A valine on an exposed beta strand is the landmark of this site on the SipL SPOCS domain-containing protein from Caldicellulosiruptor. The starting design, an 86-residue helical minibinder, gathered several side chains around it. All structures and binding effects described here were computed, and none was measured.

Target sequence: MEIQKGCAYLGIIEPHEYDEIKKTHVYKQVLTKGEFEIPEAKPEIEDFSSVVMQITRKKCKLICGPLGDKVIVSGTINLNVMYTAANPQQSVHNVHLCHDVDAFINIKCLEEAHKSFCGCCDVKMYIEWADLEVVDKRKIKGCFLVLITAKCKSVK

Starting binder: SYYKKFMKALEKIIKEYNLPVKEIRKQFKNFLKENGPDEEDQVLAVVYIIQRVAKKTKNNNEKLVQELKELFKEIVRKFFVDNDDN

This is the structural model for those sequences.
């Protein structure tokens, strides 16, 4: 749990999770920005102080090219924002928001000189840092630092 | 279920710290009416409401803040971290 400007951000990578990532030496960091709008069915936002984040729908695709092999990675950042409404009661509401992330990682598969690329990559995505800002009555801007790791596996 | 475990733990905190239970229940009832929330949303909303009410009524002490932080981490771990997708 990270607290920034009085807001709790949950779903941030834990320090011990870096131990496995360091072993792989195959990772990339991507900064991505999203804009979100609170649906009209929900009240306008005055303030929020907690957001729970999770990356789902992770997909990967191996491609080979003249500049080296790479993994195309996609995933969805899901947000659950608990907020206080801009009304006299200051009622509590939540909103589920999402933001798609796309990136690629250059990879070096374990090679034997006679083999074509035949690796299967296991991909994990983590959020290292996030910042959300209310920029209008129904608009939230987000910035996310995403850490992506890959482990190459040989497929016969 | 984890829902019952967490809601029971939150009720115990409300009682232990002598928090204004009627106000917390009122805000939670309102949350339920407008949102149609699943169990994880409901648990998170109660934590958030407790934090806000405790701060507003100056019942907010370091022990309470720390207990809520630890419970919040456990809730997130149980409801979210074990999810895998393709």
């Amino acid at each position: 749990m990270e607290i920034q400007k009085g807001c709790a951000y949950l779903g941030i990578i834990e320090p011990h999770e870096y131990d496995e990532i360091k072993k792989t030496h195959v990772y990339k960091q991507v900064l991505t920005k999203g804009e979100f709008e609170i649906p009209e069915a929900k009240p306008e936002i005055e303030d929020f102080s907690s957001v729970v984040m999770q990356i789902t729908r992770k997909k990967c695709k191996l491609i080979c090219g003249p500049l080296g092999d790479k993994v195309i990675v996609s995933g969805t950042i899901n947000l659950n924002v608990m907020y206080t409404a801009a009304n006299p009661q200051q009622s509590v509401h939540n909103v589920h928001l999402c933001h798609d992330v796309d990136a690629f990682i250059n990879i070096k598969c374990l090679e034997e000189a006679h083999k074509s690329f035949c690796g299967c990559c296991d991909v994990k995505m983590y959020i290292e840092w996030a910042d959300l800002e209310v920029v209008d009555k129904r608009k939230i801007k987000g910035c996310f630092l995403v850490l992506i790791t890959a482990k190459c596996k040989s497929v016969k | 279920s984890y829902y019952k475990k967490f809601m029971k733990a939150l009720e115990k905190i409300i009682k232990e710290y002598n928090l204004p239970v009627k106000e917390i229940r009122k805000q939670f009832k309102n949350f339920l009416k407008e949102n149609g929330p699943d169990e994880e949303d409901q648990v998170l909303a109660v934590v958030y409401i407790i934090q806000r009410v405790a701060k507003k009524t100056k019942n907010n002490n370091e022990k309470l803040v720390q207990e809520l932080k630890e419970l919040f981490k456990e809730i997130v771990r149980k409801f979210f971290v074990d999810n895998d997708d393709n």

At the start, binder Phe31 on helix 2 and Tyr48, Ile49 and Arg52 on helix 3 surrounded that valine, target Val92. Helix 4 rested on target Met1, Leu10, Val52 and Gln54. Each trial was made on the working design, meaning the best so far, and compared with it.

## Trial 1: positions 35, 45 and 86

In this binder, mutating asparagine 35 to alanine, alanine 45 to valine and asparagine 86 to histidine sharply reduced predicted binding. No reliable pose emerged. Alanine could not keep Asn35's hydrogen bond to target Lys42, and a branched valine may have crowded target Met82, while the terminal Asn86 had only grazed the target. The blame could not be divided, and all three were dropped.

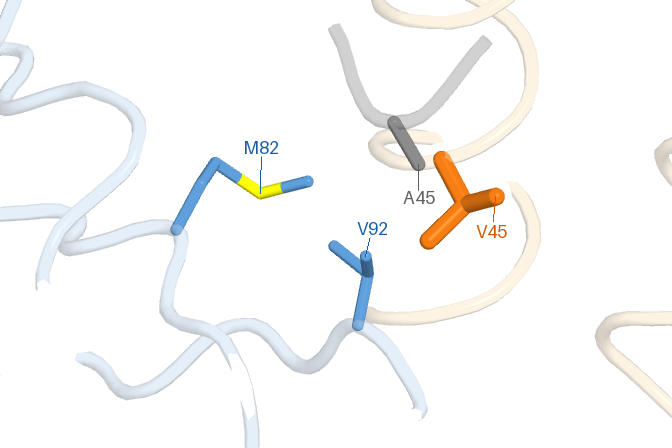
Alanine 45 to valine near target Met82 and Val92, with the old side chain gray, the new one orange and target residues blue. In every panel, a dashed line is a polar contact in that particular model; the text counts only contacts that most of the models share.

## Trial 2: position 52

Incorporating arginine 52 to leucine was predicted to cut affinity severely. Arginine had hydrogen-bonded to target Thr84 while lying against Val92, and without it the binder could not be placed with confidence. Leucine offers only hydrocarbon, so the long reach and polar tip probably mattered. Arg52 stayed.

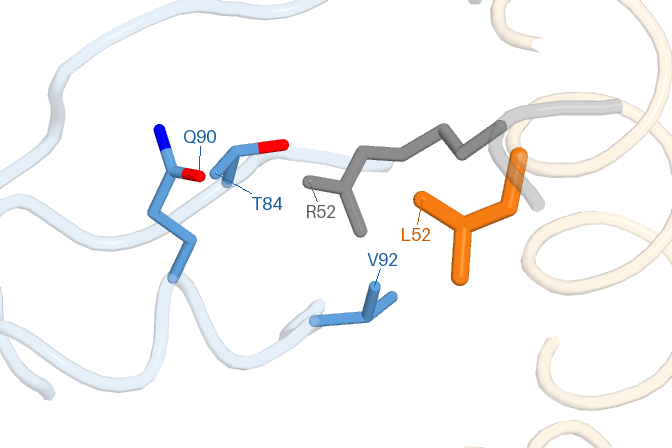
Arginine 52 to leucine, laid onto the earlier pose, with target Thr84, Gln90 and Val92.

## Trial 3: positions 41 and 48

The variant with aspartate 41 to asparagine and tyrosine 48 to histidine, both on helix 3, was impaired in modelled binding and was set aside. Asn41 kept hydrogen bonds to target Asn80 and Asn94 but lost the one to His96. His48 still touched target Met82 and Val92, but left Tyr83 and hydrogen-bonded to Ser50 instead of Thr84. The smaller, more polar ring may have covered this patch less well.

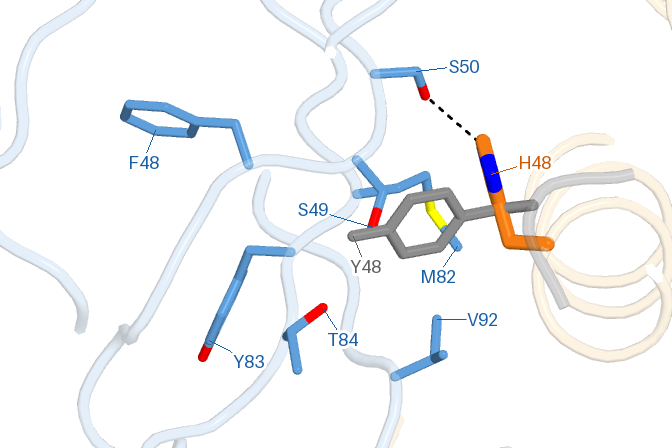
Tyrosine 48 to histidine among target Ser49, Ser50, Met82, Tyr83, Thr84 and Val92.

## Trial 4: positions 31 and 41

Phenylalanine 31 to tyrosine with aspartate 41 to asparagine seemed to hurt predicted binding badly. The variant had no dependable pose and was discarded. Phe31 had lain against target Val92, His93 and Asn94, where an added hydroxyl might be hard to bury. Since Asn41 had allowed a pose in trial 3, the tyrosine was the likelier culprit, though it was not tested alone.

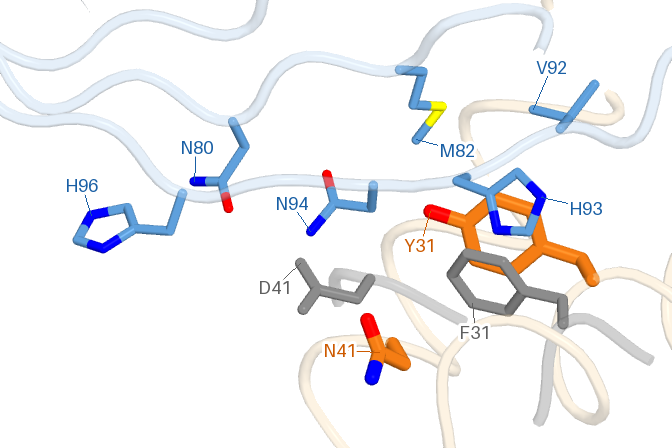
Phenylalanine 31 to tyrosine and aspartate 41 to asparagine, with target Asn80, Met82, Val92, His93, Asn94 and His96.

## Trial 5: positions 34, 48 and 52

The mutant combining glutamate 34 to asparagine, tyrosine 48 to histidine and arginine 52 to valine was computed to be affinity-reducing and was not kept. In a shifted pose, Asn34 touched target His93 without the former hydrogen bond, His48 retained only target Val92, and Val52 of the binder made no lasting contact. The shorter side chains apparently could not reach target Thr84.

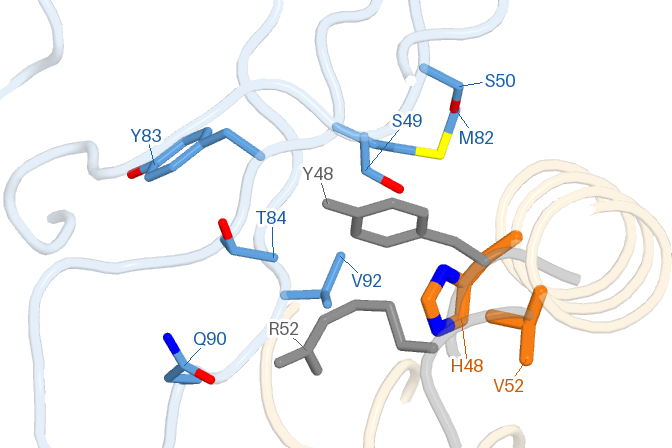
Tyrosine 48 to histidine and arginine 52 to valine near target Met82, Thr84, Gln90 and Val92.

## Trial 6: position 72

Introducing phenylalanine 72 to glutamine into helix 4 increased predicted affinity, and this became the working design. The ring had rested on target Met1 and Leu10, whereas glutamine only brushed them and Ser50. Elsewhere, binder Arg52 gained a hydrogen bond to the backbone of target Gln90. The local contacts did not explain the gain, though removing bulk may have let the binder settle better.

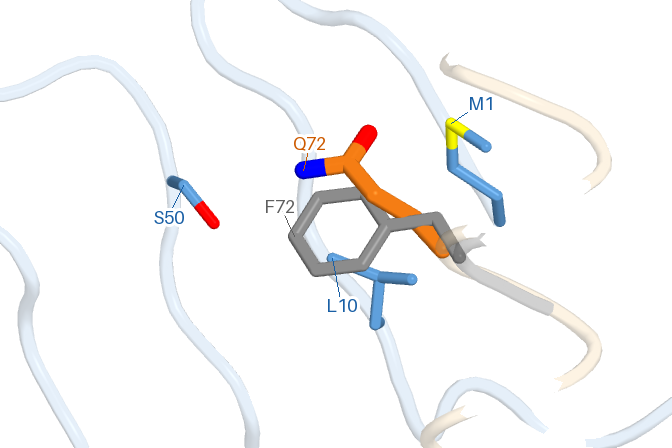
Phenylalanine 72 to glutamine beside target Met1, Leu10 and Ser50.

## Trial 7: positions 35, 41 and 44

In this background, asparagine 35 to aspartate, aspartate 41 to serine and leucine 44 to arginine greatly reduced expected binding. The variant lacked a trustworthy pose and was dropped. Leu44 had sat on target Val52, a nonpolar partner poorly suited to arginine's charge. Serine was probably also too short to replace Asp41's bonds to target Asn80, Asn94 and His96.

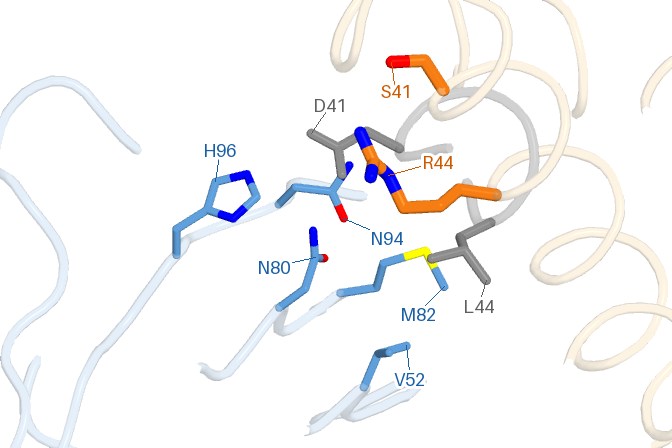
Leucine 44 to arginine and aspartate 41 to serine, with target Val52, Asn80, Met82, Asn94 and His96.

## Trial 8: positions 48, 52 and 69

Incorporating tyrosine 48 to lysine, arginine 52 to lysine and lysine 69 to histidine was predicted to lower affinity steeply, so none was retained. Lys48 still lay along target Met82 and Val92, and Lys52 still reached the target's Gln90 backbone, but neither bonded to Thr84. His69 kept the contacts with target Met1 and Ile3, which pointed to the lost aromatic and guanidinium groups as the likelier cause.

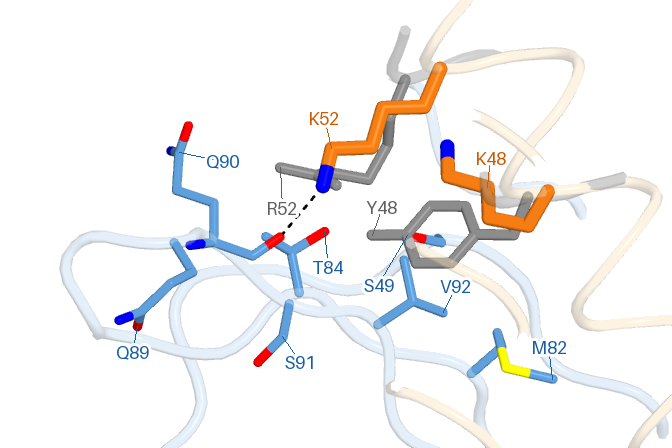
Tyrosine 48 to lysine and arginine 52 to lysine near target Met82, Thr84, Gln90 and Val92.

## Trial 9: position 86

The asparagine 86 to isoleucine variant had impaired binding in the prediction and was passed over. The binder's last residue left target Lys124 and merely grazed Lys58. The pose moved too, with binder Asn35 reaching the backbone of target Val92 and binder Asp41 releasing target Asn80. A polar end plausibly suited these lysines better than a greasy one.

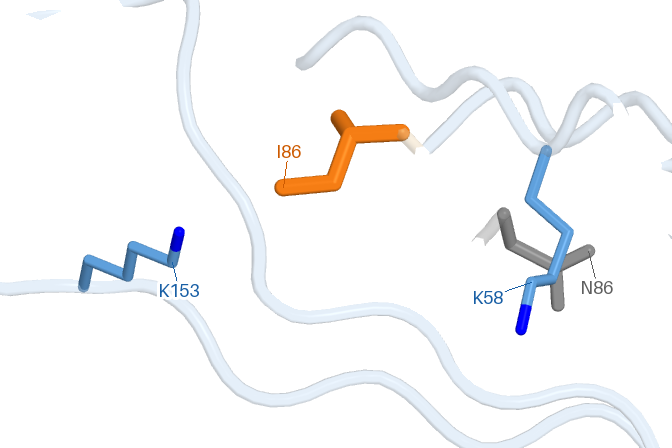
Asparagine 86 to isoleucine, with the old binder laid onto the new pose, near target Lys58 and Lys153.

## Trial 10: positions 31, 45 and 48

Phenylalanine 31 to valine, alanine 45 to tyrosine and tyrosine 48 to asparagine appeared to do great harm to modelled binding. No convincing pose was found, and the working design stood. The mutations removed both rings covering target Met82 and Val92 and put a bulky one where alanine had fitted against Met82, possibly creating gaps and a clash at once.

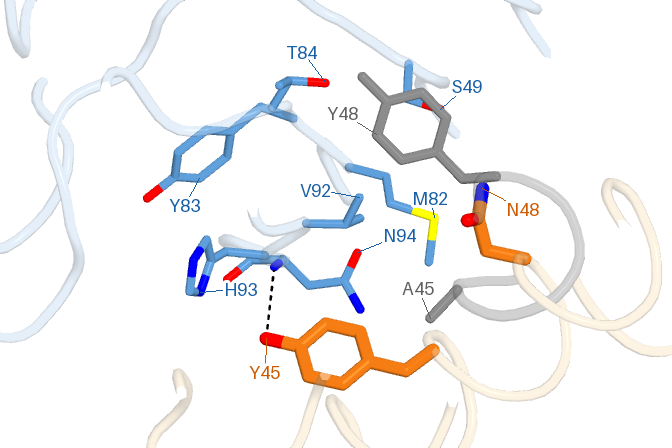
Tyrosine 48 to asparagine and alanine 45 to tyrosine near target Met82, Tyr83, Thr84 and Val92.

## Trial 11: positions 51 and 73

The mutant carrying glutamine 51 to glutamate and lysine 73 to arginine was computed to be affinity-enhancing, and it became the working design. On helix 4, Lys73 had touched target Met1, whereas Arg73 formed a salt bridge with target Glu14. On helix 3, the previously idle position 51 now met target Ala8.

The binder also shifted, bringing its Asn35 to the backbone of target Val92 and its Leu44 to target Asn80, which binder Asp41 released. A similar shift had accompanied a loss in trial 9, so the salt bridge looked a better explanation than the movement alone.

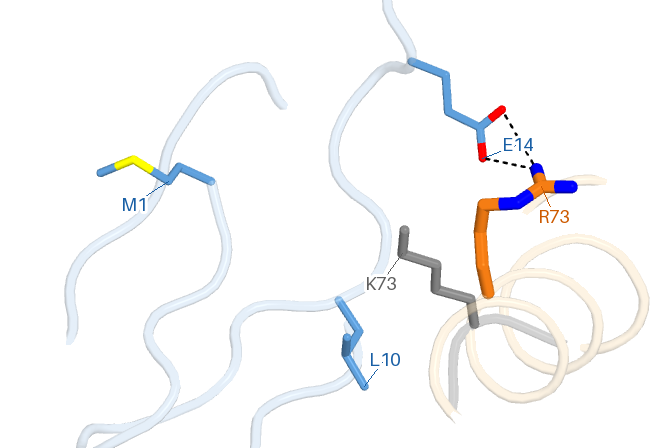
Lysine 73 to arginine with target Met1, Leu10 and Glu14.

## Trial 12: positions 35, 44 and 84

Introducing asparagine 35 to threonine, leucine 44 to alanine and aspartate 84 to asparagine greatly decreased expected affinity, and the set was discarded. Thr35 held the backbone of target Val92 but lost His93 and Asn94. Ala44 kept target Met82 but lost Val52 and Asn80, while position 84 stayed peripheral. The pose slid and binder Phe31 left target Met82 and Val92. A new salt bridge from binder Asp38 to target Lys42 apparently could not offset the lost packing.

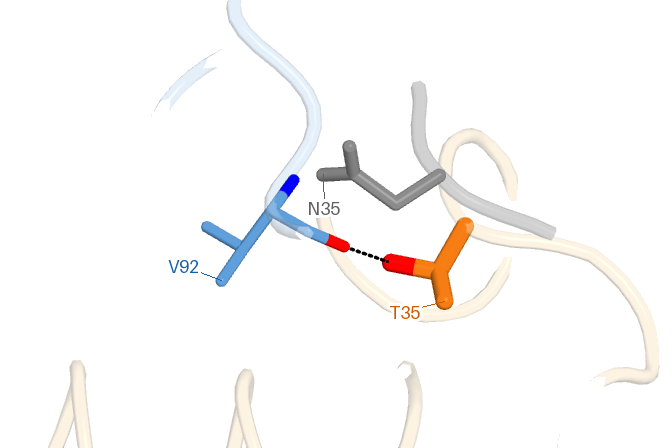
Asparagine 35 to threonine beside target Val92, with the old binder laid onto the new pose.

## Trial 13: positions 40, 51 and 55

On helix 3, glutamate 40 to asparagine, glutamate 51 to arginine and lysine 55 to leucine reduced predicted binding and were not adopted. Glu40 had hydrogen-bonded to target Asn80, Glu51 had touched target Ala8, and Lys55 had bonded to the backbone of target Gly6 and Ser49. The pose changed, and no replacement held a stable contact. Asparagine probably lacked the reach, and leucine's side chain cannot donate a hydrogen bond.

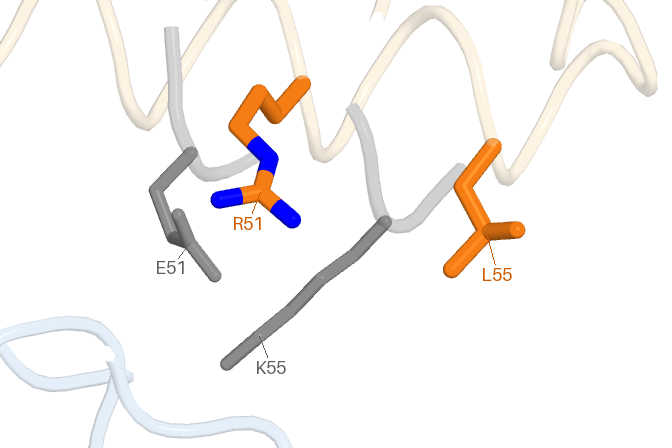
Lysine 55 to leucine and glutamate 51 to arginine, with the old binder laid onto the new pose and no target residue near enough to draw.

## Trial 14: position 73

Incorporating arginine 73 to lysine was predicted to weaken affinity drastically, so arginine remained. This reversal isolated one mutation from trial 11. Lysine paired with target Glu2 instead of Glu14, and the binder slipped back toward its earlier contacts, with its Asn35 losing the backbone of target Val92. Charge alone was evidently insufficient, and arginine's longer reach and broad guanidinium group probably secured the pairing with Glu14.

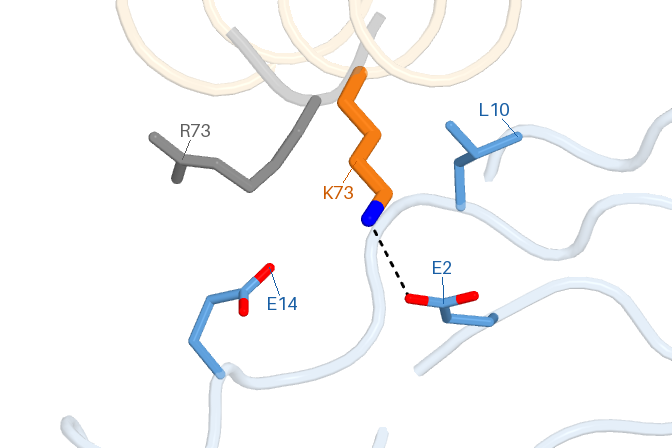
Arginine 73 to lysine with target Glu2, Leu10 and Glu14.

## Trial 15: positions 44 and 55

The variant with leucine 44 to tyrosine and lysine 55 to arginine was severely impaired in computed binding. It could not be positioned reliably and was dropped. Leu44 had nestled among target Val52, Asn80 and Met82, where tyrosine was probably too large. Arginine may also have disturbed Lys55's bonds to the target backbone.

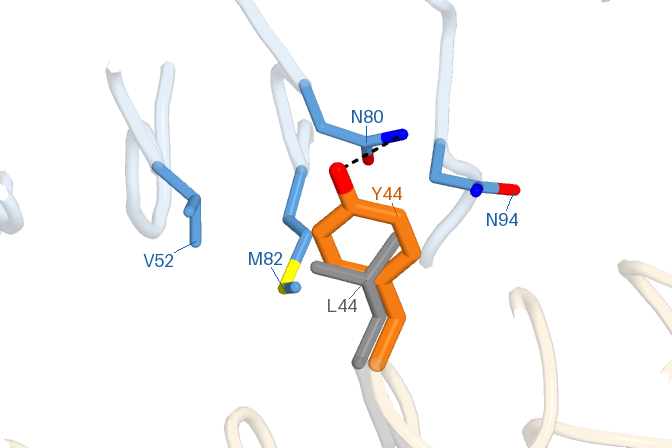
Leucine 44 to tyrosine among target Val52, Asn80, Met82 and Asn94.

## Trial 16: positions 14, 34 and 84

Introducing isoleucine 14 to methionine, glutamate 34 to asparagine and aspartate 84 to alanine increased predicted affinity, and all three were kept. Position 14 on helix 1 had no persistent target contact either way, and Asn34 touched target His93 as glutamate had. Asp84 had only skimmed target Thr56, whereas Ala84 settled on target Gln54. Nearby, binder Asp85 gained a backbone-to-backbone hydrogen bond with target Arg57, and binder Asn86 met target Lys124. A better-seated tail was a plausible cause, but no mutation was isolated.

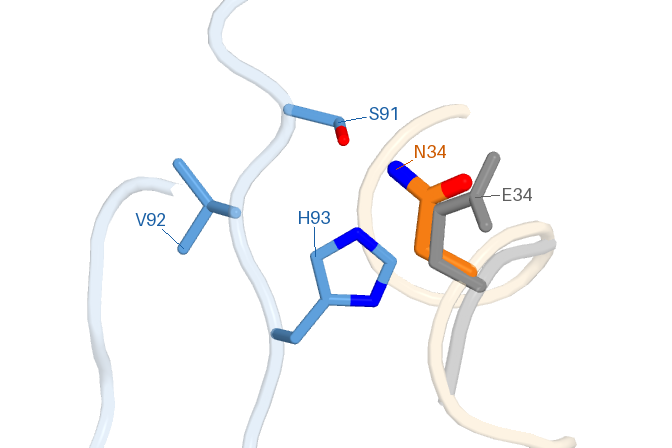
Glutamate 34 to asparagine beside target Ser91, Val92 and His93.

## What the predictions favor

The design from trial 16 was the best overall, with predicted binding far better than the start. It carried Met14, Asn34, Glu51, Gln72, Arg73 and Ala84.

Final binder: SYYKKFMKALEKIMKEYNLPVKEIRKQFKNFLKNNGPDEEDQVLAVVYIIERVAKKTKNNNEKLVQELKELQREIVRKFFVDNADN

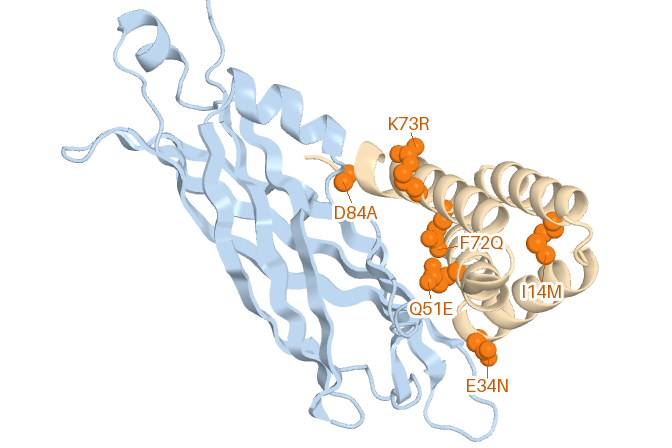
The final complex, with the target pale blue, the binder pale orange and side chains that differ from the start as orange spheres.

The predictions favor a nonpolar core over target Leu10, Val52, Met82 and Val92. In the binder, that means aromatic rings at 31 and 48, a medium aliphatic side chain at 44 and probably a small one at 45, supported by the untested Val76 and Phe80. Around that core they favor specific polar partners: Asn35 and Lys55 for the target backbone, Glu40 for target Asn80 and, most clearly, Arg73 for target Glu14, alongside binder Arg77 bridging to target Glu14 and Glu17. They also prefer glutamine to phenylalanine at binder position 72, and asparagine to isoleucine at 86.

They argue against lysine at 73 and against replacing binder Arg52, although that residue was tested only before the working pose shifted and was not among the final contacts. They also disfavor shrinking the core rings or making position 44 tiny, charged or bulky, with the caution that those mutations always came in combination with others.